The target is a YCII-related domain-containing protein from a Planctomycetota bacterium.

Target sequence: MPYFVVTIEYIQDMSVVEEHTPAHRAFSAGLKERGLLLMSGPFNPRTGGMLLLKAESVNDAVAAFEDDPFKKLDIAKYDIREWIPKVGIELFEQ

Starting minibinder: SLRFDSSEEIMAAFDRIAELFAAYLRRHPGIGADETRDEIGIAARMRQRLRDGEISRATATEIVAGSYTYRRLALGVP

Backbone model:
């Protein structure tokens, strides 16, 4: 099953980001519980973050975020790329 | 659904959220502790913004609900 690197970049003020961060984290926890999200975390400096997904297609990876408050409210700009792990692949299961 | 009748009740909910996350952080200081600390900070800041009239009760209620849902799903607590 393919991997996807998703980066988000905040395009609204941090005060707006903070208002929606708890709901976004709840959404992300839901993705992880469903087995779609493997890991995620913020950039330093905190201009956005990265999520590592496992999905059947790029269309499924894009669709995974339709209920994300950051996506729905245009709080962040999303970039989604299929990623093929090579070096260090032993850290992943399939 | 989460309902509050006053700003005072919502501010108490933020205080409870911060307390629950602080208790969790004391028991689980390892990886992920930064997000738990961040949630404590958010609760404190949103409490103050509600008190100052900078966010609505409806917005604050949504934030409280998100924090409880995140805690339940991510930290595996009821």
């Amino acid at each position: 099953m393919p991997y996807f690197v998703v980066t988000i970049e905040y395009i609204q003020d941090m005060s707006v980001v903070e208002e929606h961060t708890p709901a976004h984290r709840a959404f992300s926890a839901g993705l992880k519980e469903r087995g779609l999200l493997l890991m995620s975390g913020p950039f330093n400096p905190r201009t956005g973050g990265m999520l590592l997904l496992k999905a059947e297609s790029v269309n499924d990876a894009v669709a995974a975020f339709e209920d994300d408050p950051f996506k729905k409210l245009d709080i962040a700009k999303y970039d989604i790329r299929e990623w093929i792990p090579k070096v260090g692949i032993e850290l992943f299961e399939q | 659904s989460l309902r509050f009748d006053s700003s005072e009740e919502i501010m108490a909910a933020f205080d409870r959220i911060a307390e629950l996350f602080a208790a969790y952080l004391r028991r689980h200081p390892g990886i992920g502790a930064d997000e738990t600390r961040d949630e404590i900070g958010i609760a404190a800041r949103m409490r103050q913004r509600l008190r100052d009239g900078e966010i609505s009760r409806a917005t604050a209620t949504e934030i409280v609900a998100g924090s409880y849902t995140y805690r339940r799903l991510a930290l595996g607590v009821p």

All structures and effects described here are computational predictions, not measurements.

## Round 1: Arg45 and Ile63

What happens when the binder takes Arg45Tyr and Ile63Lys together?

The modelled interface deteriorates sharply, so the starting sequence remains the working design. Originally, Arg45 on binder helix 2 forms a salt bridge with target Glu18, while Ile63 on helix 3 rests against target Glu19. The variant cannot be placed reliably on the target, and this round does not separate the two mutations.

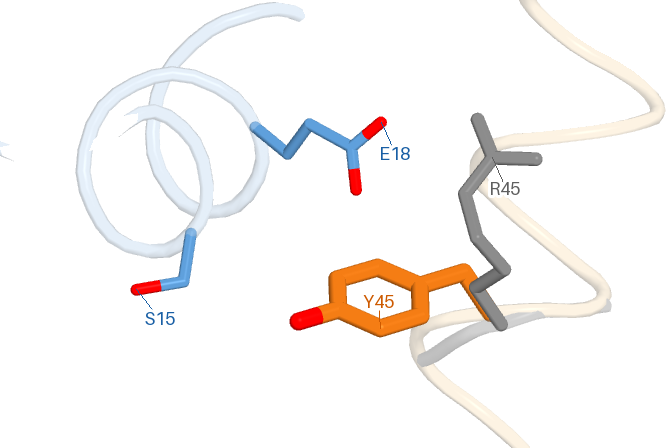
Arg45Tyr is laid onto the earlier pose, with the old side chain gray, the new one orange, and target Ser15 and Glu18 blue. Throughout, dashed lines are the polar contacts of just the one model drawn; a bond that most other predictions lack is treated as absent in the text.

## Round 2: Asp38

How does Asp38Glu, which lengthens an acidic side chain on binder helix 2, fare?

It is predicted to be damaging and is dropped. Asp38 lies against target Arg25 and forms salt bridges with both Arg25 and Arg46. Glutamate keeps the bridges but loses the packing, suggesting that reach matters here as well as charge.

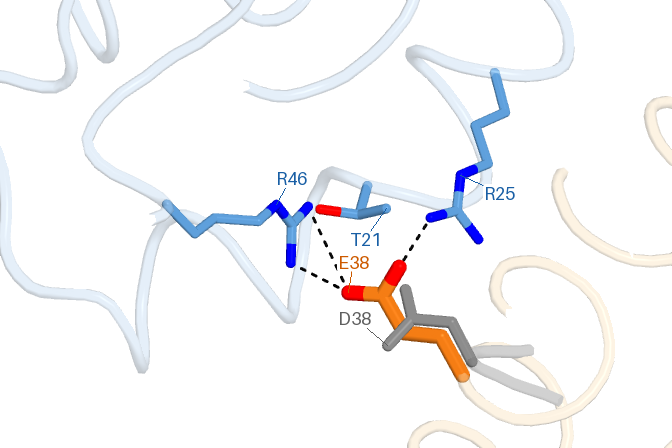
Asp38Glu is shown with target Thr21, Arg25 and Arg46.

## Round 3: Tyr70

What does Tyr70Ser do on binder helix 3?

It is expected to reduce affinity, so tyrosine stays. Serine still meets target Arg25 and Ala26, as tyrosine does, and binder Glu39 gains packing against Arg25. The partners alone do not explain the decline, though a small serine probably covers less of them than an aromatic ring.

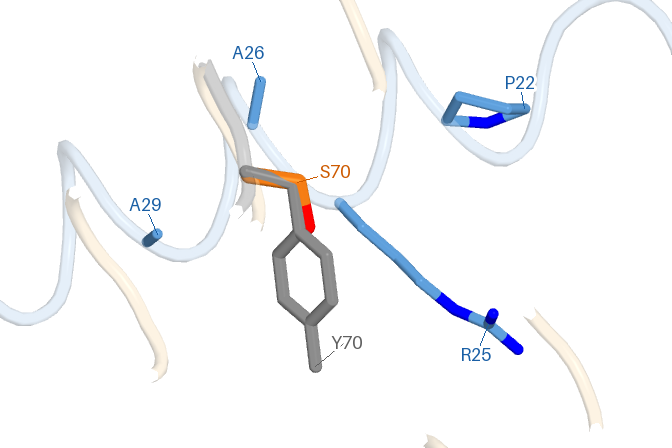
Tyr70Ser appears beside target Pro22, Arg25, Ala26 and Ala29.

## Round 4: Ile55

How does the binder respond to Ile55Glu in a loop?

By the model, it becomes much less likely to bind, and the mutation is discarded. Ile55 only grazes target Glu19, and the variant has no dependable bound arrangement. Repulsion from Glu19 or a disturbance of the binder's own fold could be responsible.

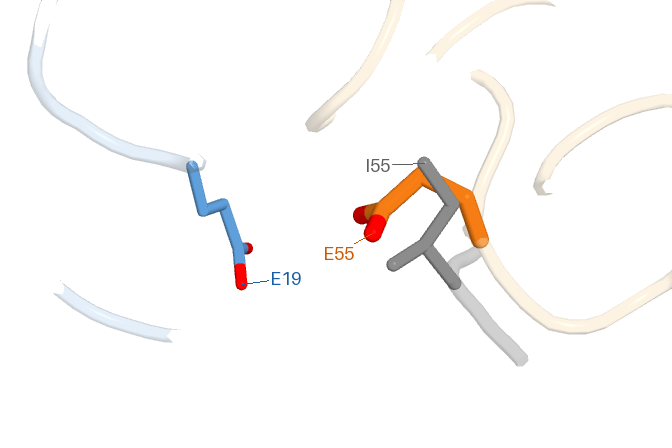
Ile55Glu is drawn with target Glu19.

## Round 5: Tyr70

What follows from making binder position 70 acidic with Tyr70Glu?

The mutation is predicted to be severely damaging and is not kept. An acid might seem a natural partner for target Arg25, but tyrosine's contacts with Arg25 and Ala26 give way to an uncertain placement of the binder. This patch may need broad coverage more than an opposite charge.

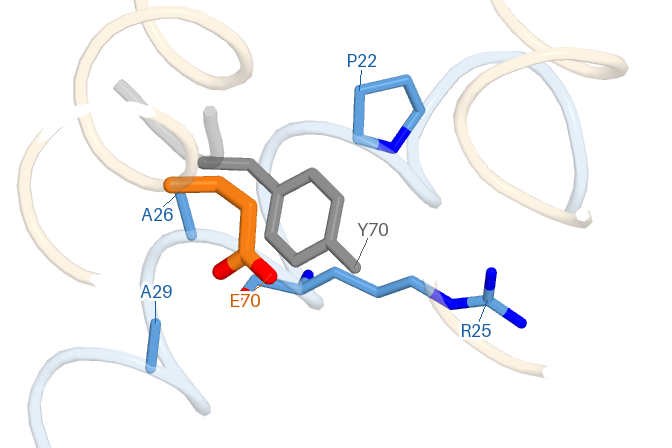
Tyr70Glu is shown with target Pro22, Arg25, Ala26 and Ala29.

## Round 6: Gly66

What is the effect of adding a methyl group to binder helix 3 through Gly66Ala?

The modelled interface improves, and Ala66 enters the working design. Glycine merely brushes target Pro22, Ala23 and Ala26, whereas alanine sits against Pro22 and Ala23. Its methyl plausibly fills a small nonpolar gap and may steady the helix. Elsewhere, binder Glu39 gains packing with target Arg25, and binder Arg49 loses packing with target Glu19.

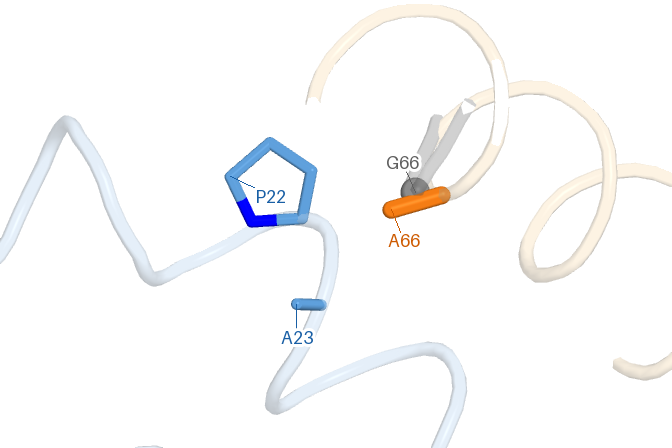
Gly66Ala appears beside target Pro22 and Ala23.

## Round 7: Arg49

How does Arg49Ser on binder helix 2 turn out?

It is expected to reduce affinity greatly, so arginine remains. Arg49 forms a salt bridge with target Glu19, while serine makes no consistent contact with the target. It apparently lacks the length and charge to engage that acid.

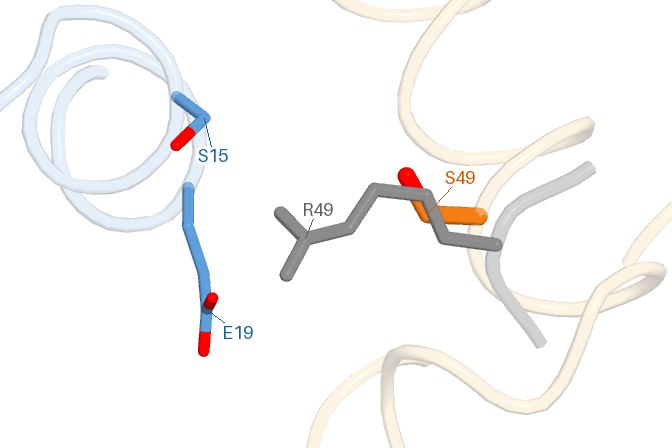
Arg49Ser is drawn with target Ser15 and Glu19.

## Round 8: Asp38

What comes of Asp38Pro in the binder?

The modelled interface deteriorates badly, and Asp38 is retained. Proline cannot reproduce aspartate's salt bridges to target Arg25 and Arg46, and no trustworthy complex emerges. Lacking a backbone amide hydrogen, proline may also distort helix 2.

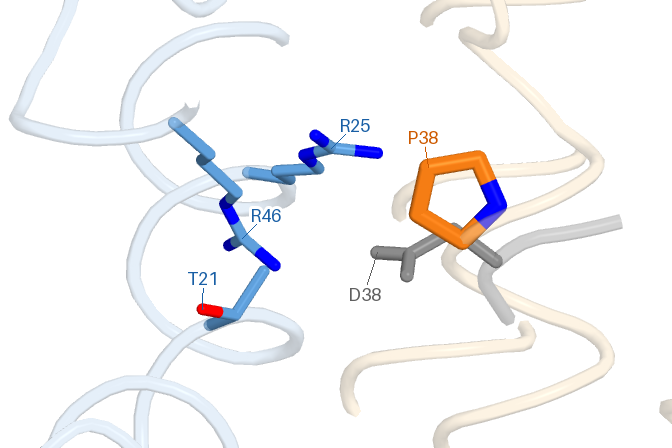
Asp38Pro is shown with target Thr21, Arg25 and Arg46.

## Round 9: Arg45 and Tyr70

How do the binder mutations Arg45Asn and Tyr70Glu perform together?

The pair is predicted to be highly damaging, and neither carries forward. Asn45 offers target Glu18 a hydrogen bond in place of arginine's packing and salt bridge. Glu70 still touches target Arg25 and Ala26. Given round 5, Tyr70Glu could account for the decline by itself, so the cost of Arg45Asn is unknown.

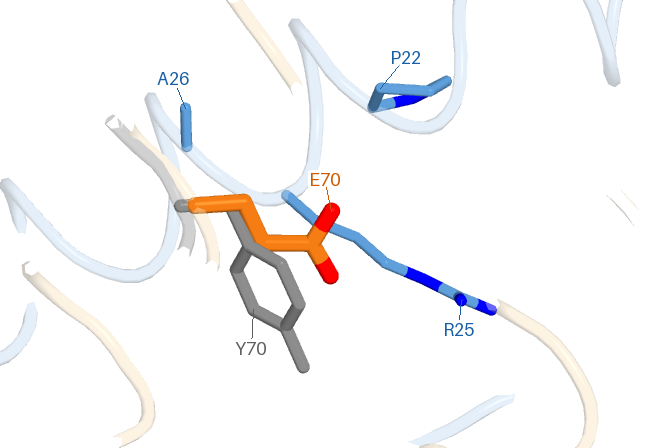
Tyr70Glu appears beside target Pro22, Arg25 and Ala26.

## Round 10: Ile55 and Tyr70

What if the binder receives two asparagines, Ile55Asn and Tyr70Asn?

The model makes binding far less likely, and both are set aside. Position 55 still only skims target Glu19. Asn70 keeps contact with target Arg25 and Ala26 and adds hydrogen bonds to the backbone of Pro22 and Ala26. However, binder Asp38 now lies near the like-charged target Glu18, and binder Glu39 loses its packing against Arg25. Extra hydrogen bonds do not guarantee a gain, although neither mutation can be singled out.

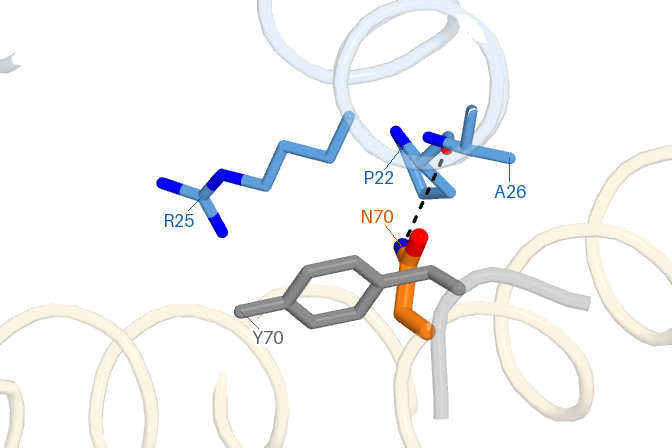
Tyr70Asn is drawn with target Pro22, Arg25 and Ala26.

## Round 11: Arg49

What does Arg49His mean for the binder?

The modelled interface deteriorates, leaving the working design unchanged. The salt bridge to target Glu19 disappears, and histidine finds no stable partner on the target. Shorter than arginine and mostly neutral, it probably shares serine's limitations.

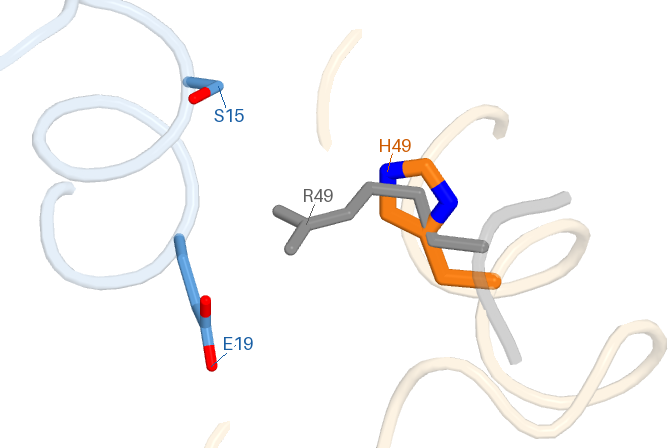
Arg49His is shown with target Ser15 and Glu19.

## Round 12: Thr59

How does Thr59Arg on binder helix 3 fare?

It is expected to enhance affinity and joins the working design. Threonine simply rests against target Glu19. Arginine keeps that contact, adds a salt bridge to it and forms a hydrogen bond with target His20, so a second positive charge seems to suit this acidic spot. Binder Arg49 also gains packing with target Ser15, while binder Ile63 shifts from target Pro22 to Glu19.

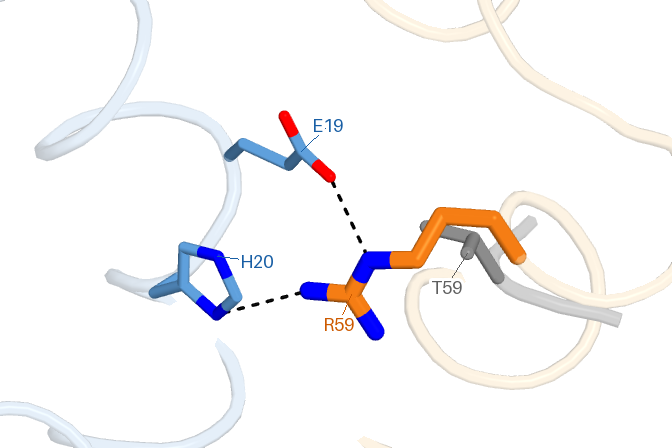
Thr59Arg appears beside target Glu19 and His20.

## Round 13: Glu39 and Ser67

What results from combining Glu39Gln on binder helix 2 with Ser67Phe on helix 3?

The combination is predicted to be advantageous, and both are adopted. Gln39 stays against target Arg25, trading a salt bridge for a hydrogen bond. Phe67 settles onto target Pro22, which serine hardly reaches, and binder Ile63 returns from Glu19 to Pro22. Binder Arg49 loses its packing with target Ser15. Aromatic rings often pair well with proline, which could explain the gain, but neither mutation is tested alone.

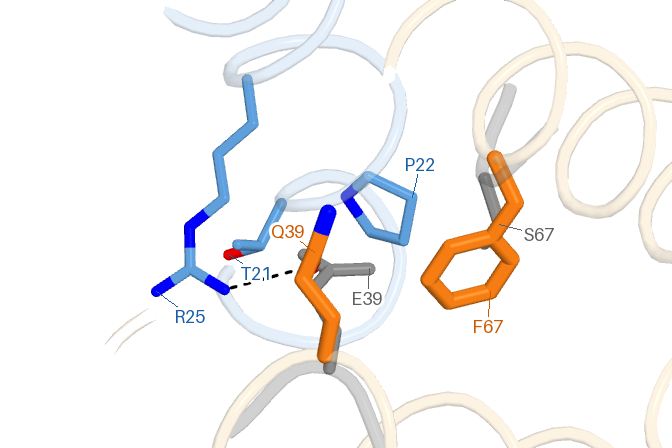
Glu39Gln and Ser67Phe are drawn with target Thr21, Pro22 and Arg25.

## Round 14: Ile63

What does the binder mutation Ile63Lys do on its own?

It is expected to reduce affinity steeply, and isoleucine stays. Lysine gains packing and a salt bridge with target Glu19 but gives up isoleucine's contact with Pro22. With binder Arg49 and Arg59 already paired to Glu19, a third positive charge may add too little to offset the lost nonpolar contact.

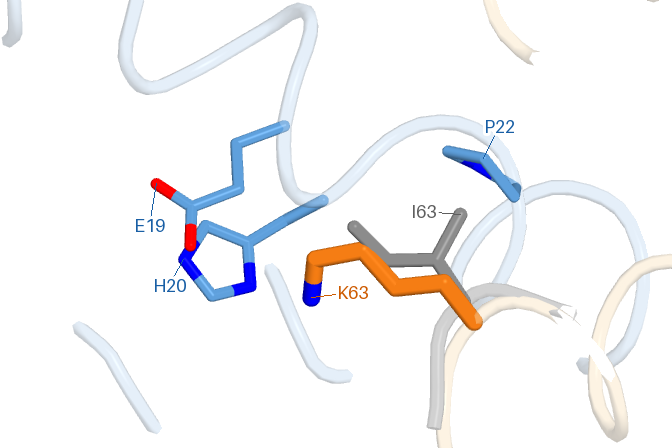
Ile63Lys is shown with target Glu19, His20 and Pro22.

## Round 15: Ile42 and Arg59

How does the binder respond to Ile42Leu with Arg59Gln?

The pair is predicted to be tolerated, with no clear gain, and is not adopted. On helix 2, leucine meets target Glu18, Thr21 and Pro22 just as isoleucine does. Gln59 replaces arginine's packing and salt bridge at Glu19 with a hydrogen bond. Binder Ile55 gains packing against Glu19, while binder Arg45 and Met46 lose theirs against Glu18 and Glu19, respectively. The mutations may each be neutral or may offset one another.

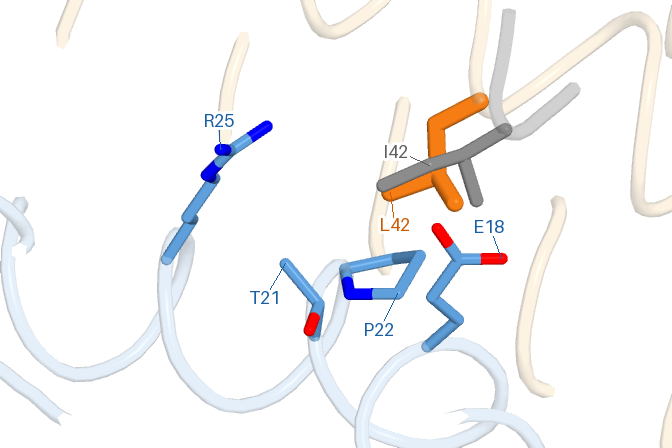
Ile42Leu appears beside target Glu18, Thr21, Pro22 and Arg25.

## Round 16: Arg49

What is the outcome of Arg49Lys in the binder?

By the model, binding is about equally likely, and the working design keeps arginine. Arg49 bridges to target Glu19 and hydrogen-bonds to the backbone of Ser15, whereas lysine only grazes Ser15. These contacts do not explain the tolerance. Unlike serine and histidine, lysine preserves a full positive charge, and Arg59, absent in those rounds, may also compensate.

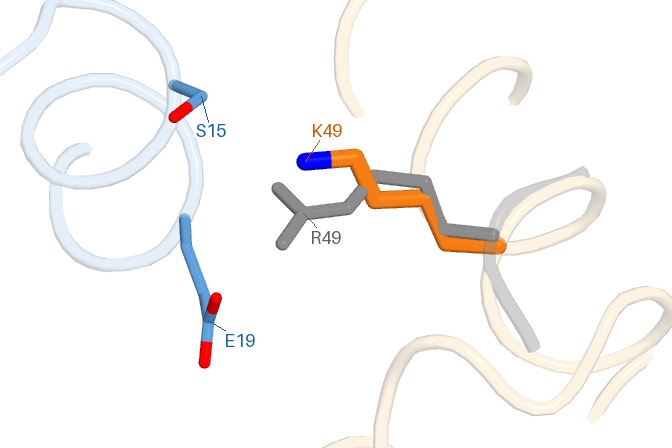
Arg49Lys is drawn with target Ser15 and Glu19.

## The final design

The best design carries Glu39Gln, Thr59Arg, Gly66Ala and Ser67Phe. Its interface is confidently modelled and greatly improved over the start.

Final sequence: SLRFDSSEEIMAAFDRIAELFAAYLRRHPGIGADETRDQIGIAARMRQRLRDGEISRARATEIVAAFYTYRRLALGVP

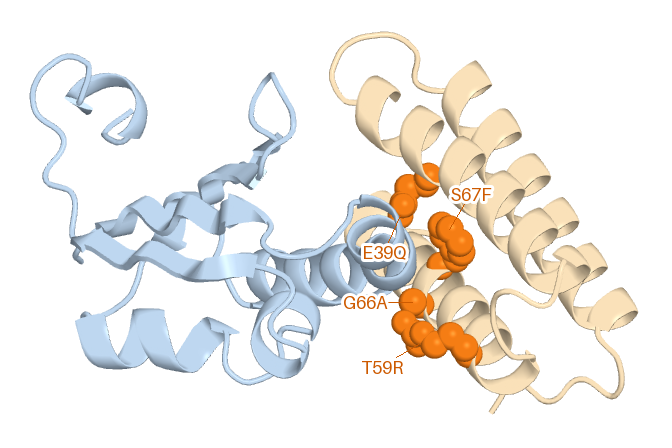
The final complex shows the target in pale blue and the binder in pale orange, with mutated side chains as orange spheres.

## What the target wants

The predictions favor a nonpolar center flanked by complementary charges. In the center, binder Ile42, Ile63, Ala66 and Phe67 surround target Pro22, with alanine preferred to glycine at 66. Binder Tyr70 covers target Arg25 and Ala26, and binder Thr69 and Leu73 extend the contact across target Ala26 and Ala29.

On one flank, target Glu18 and Glu19 pair with binder Arg45, Arg49 and Arg59. Position 49 appears to need a long, positive side chain, while 59 accepts glutamine, at least alongside Leu42. On the other flank, target Arg25 and Arg46 favor a short acid at binder position 38, with binder Glu35 and Gln39 also engaging Arg25.

The predictions argue against glutamate or proline at binder position 38, serine or histidine at 49, glutamate at 55, lysine at 63, and smaller polar or acidic replacements for the ring at 70.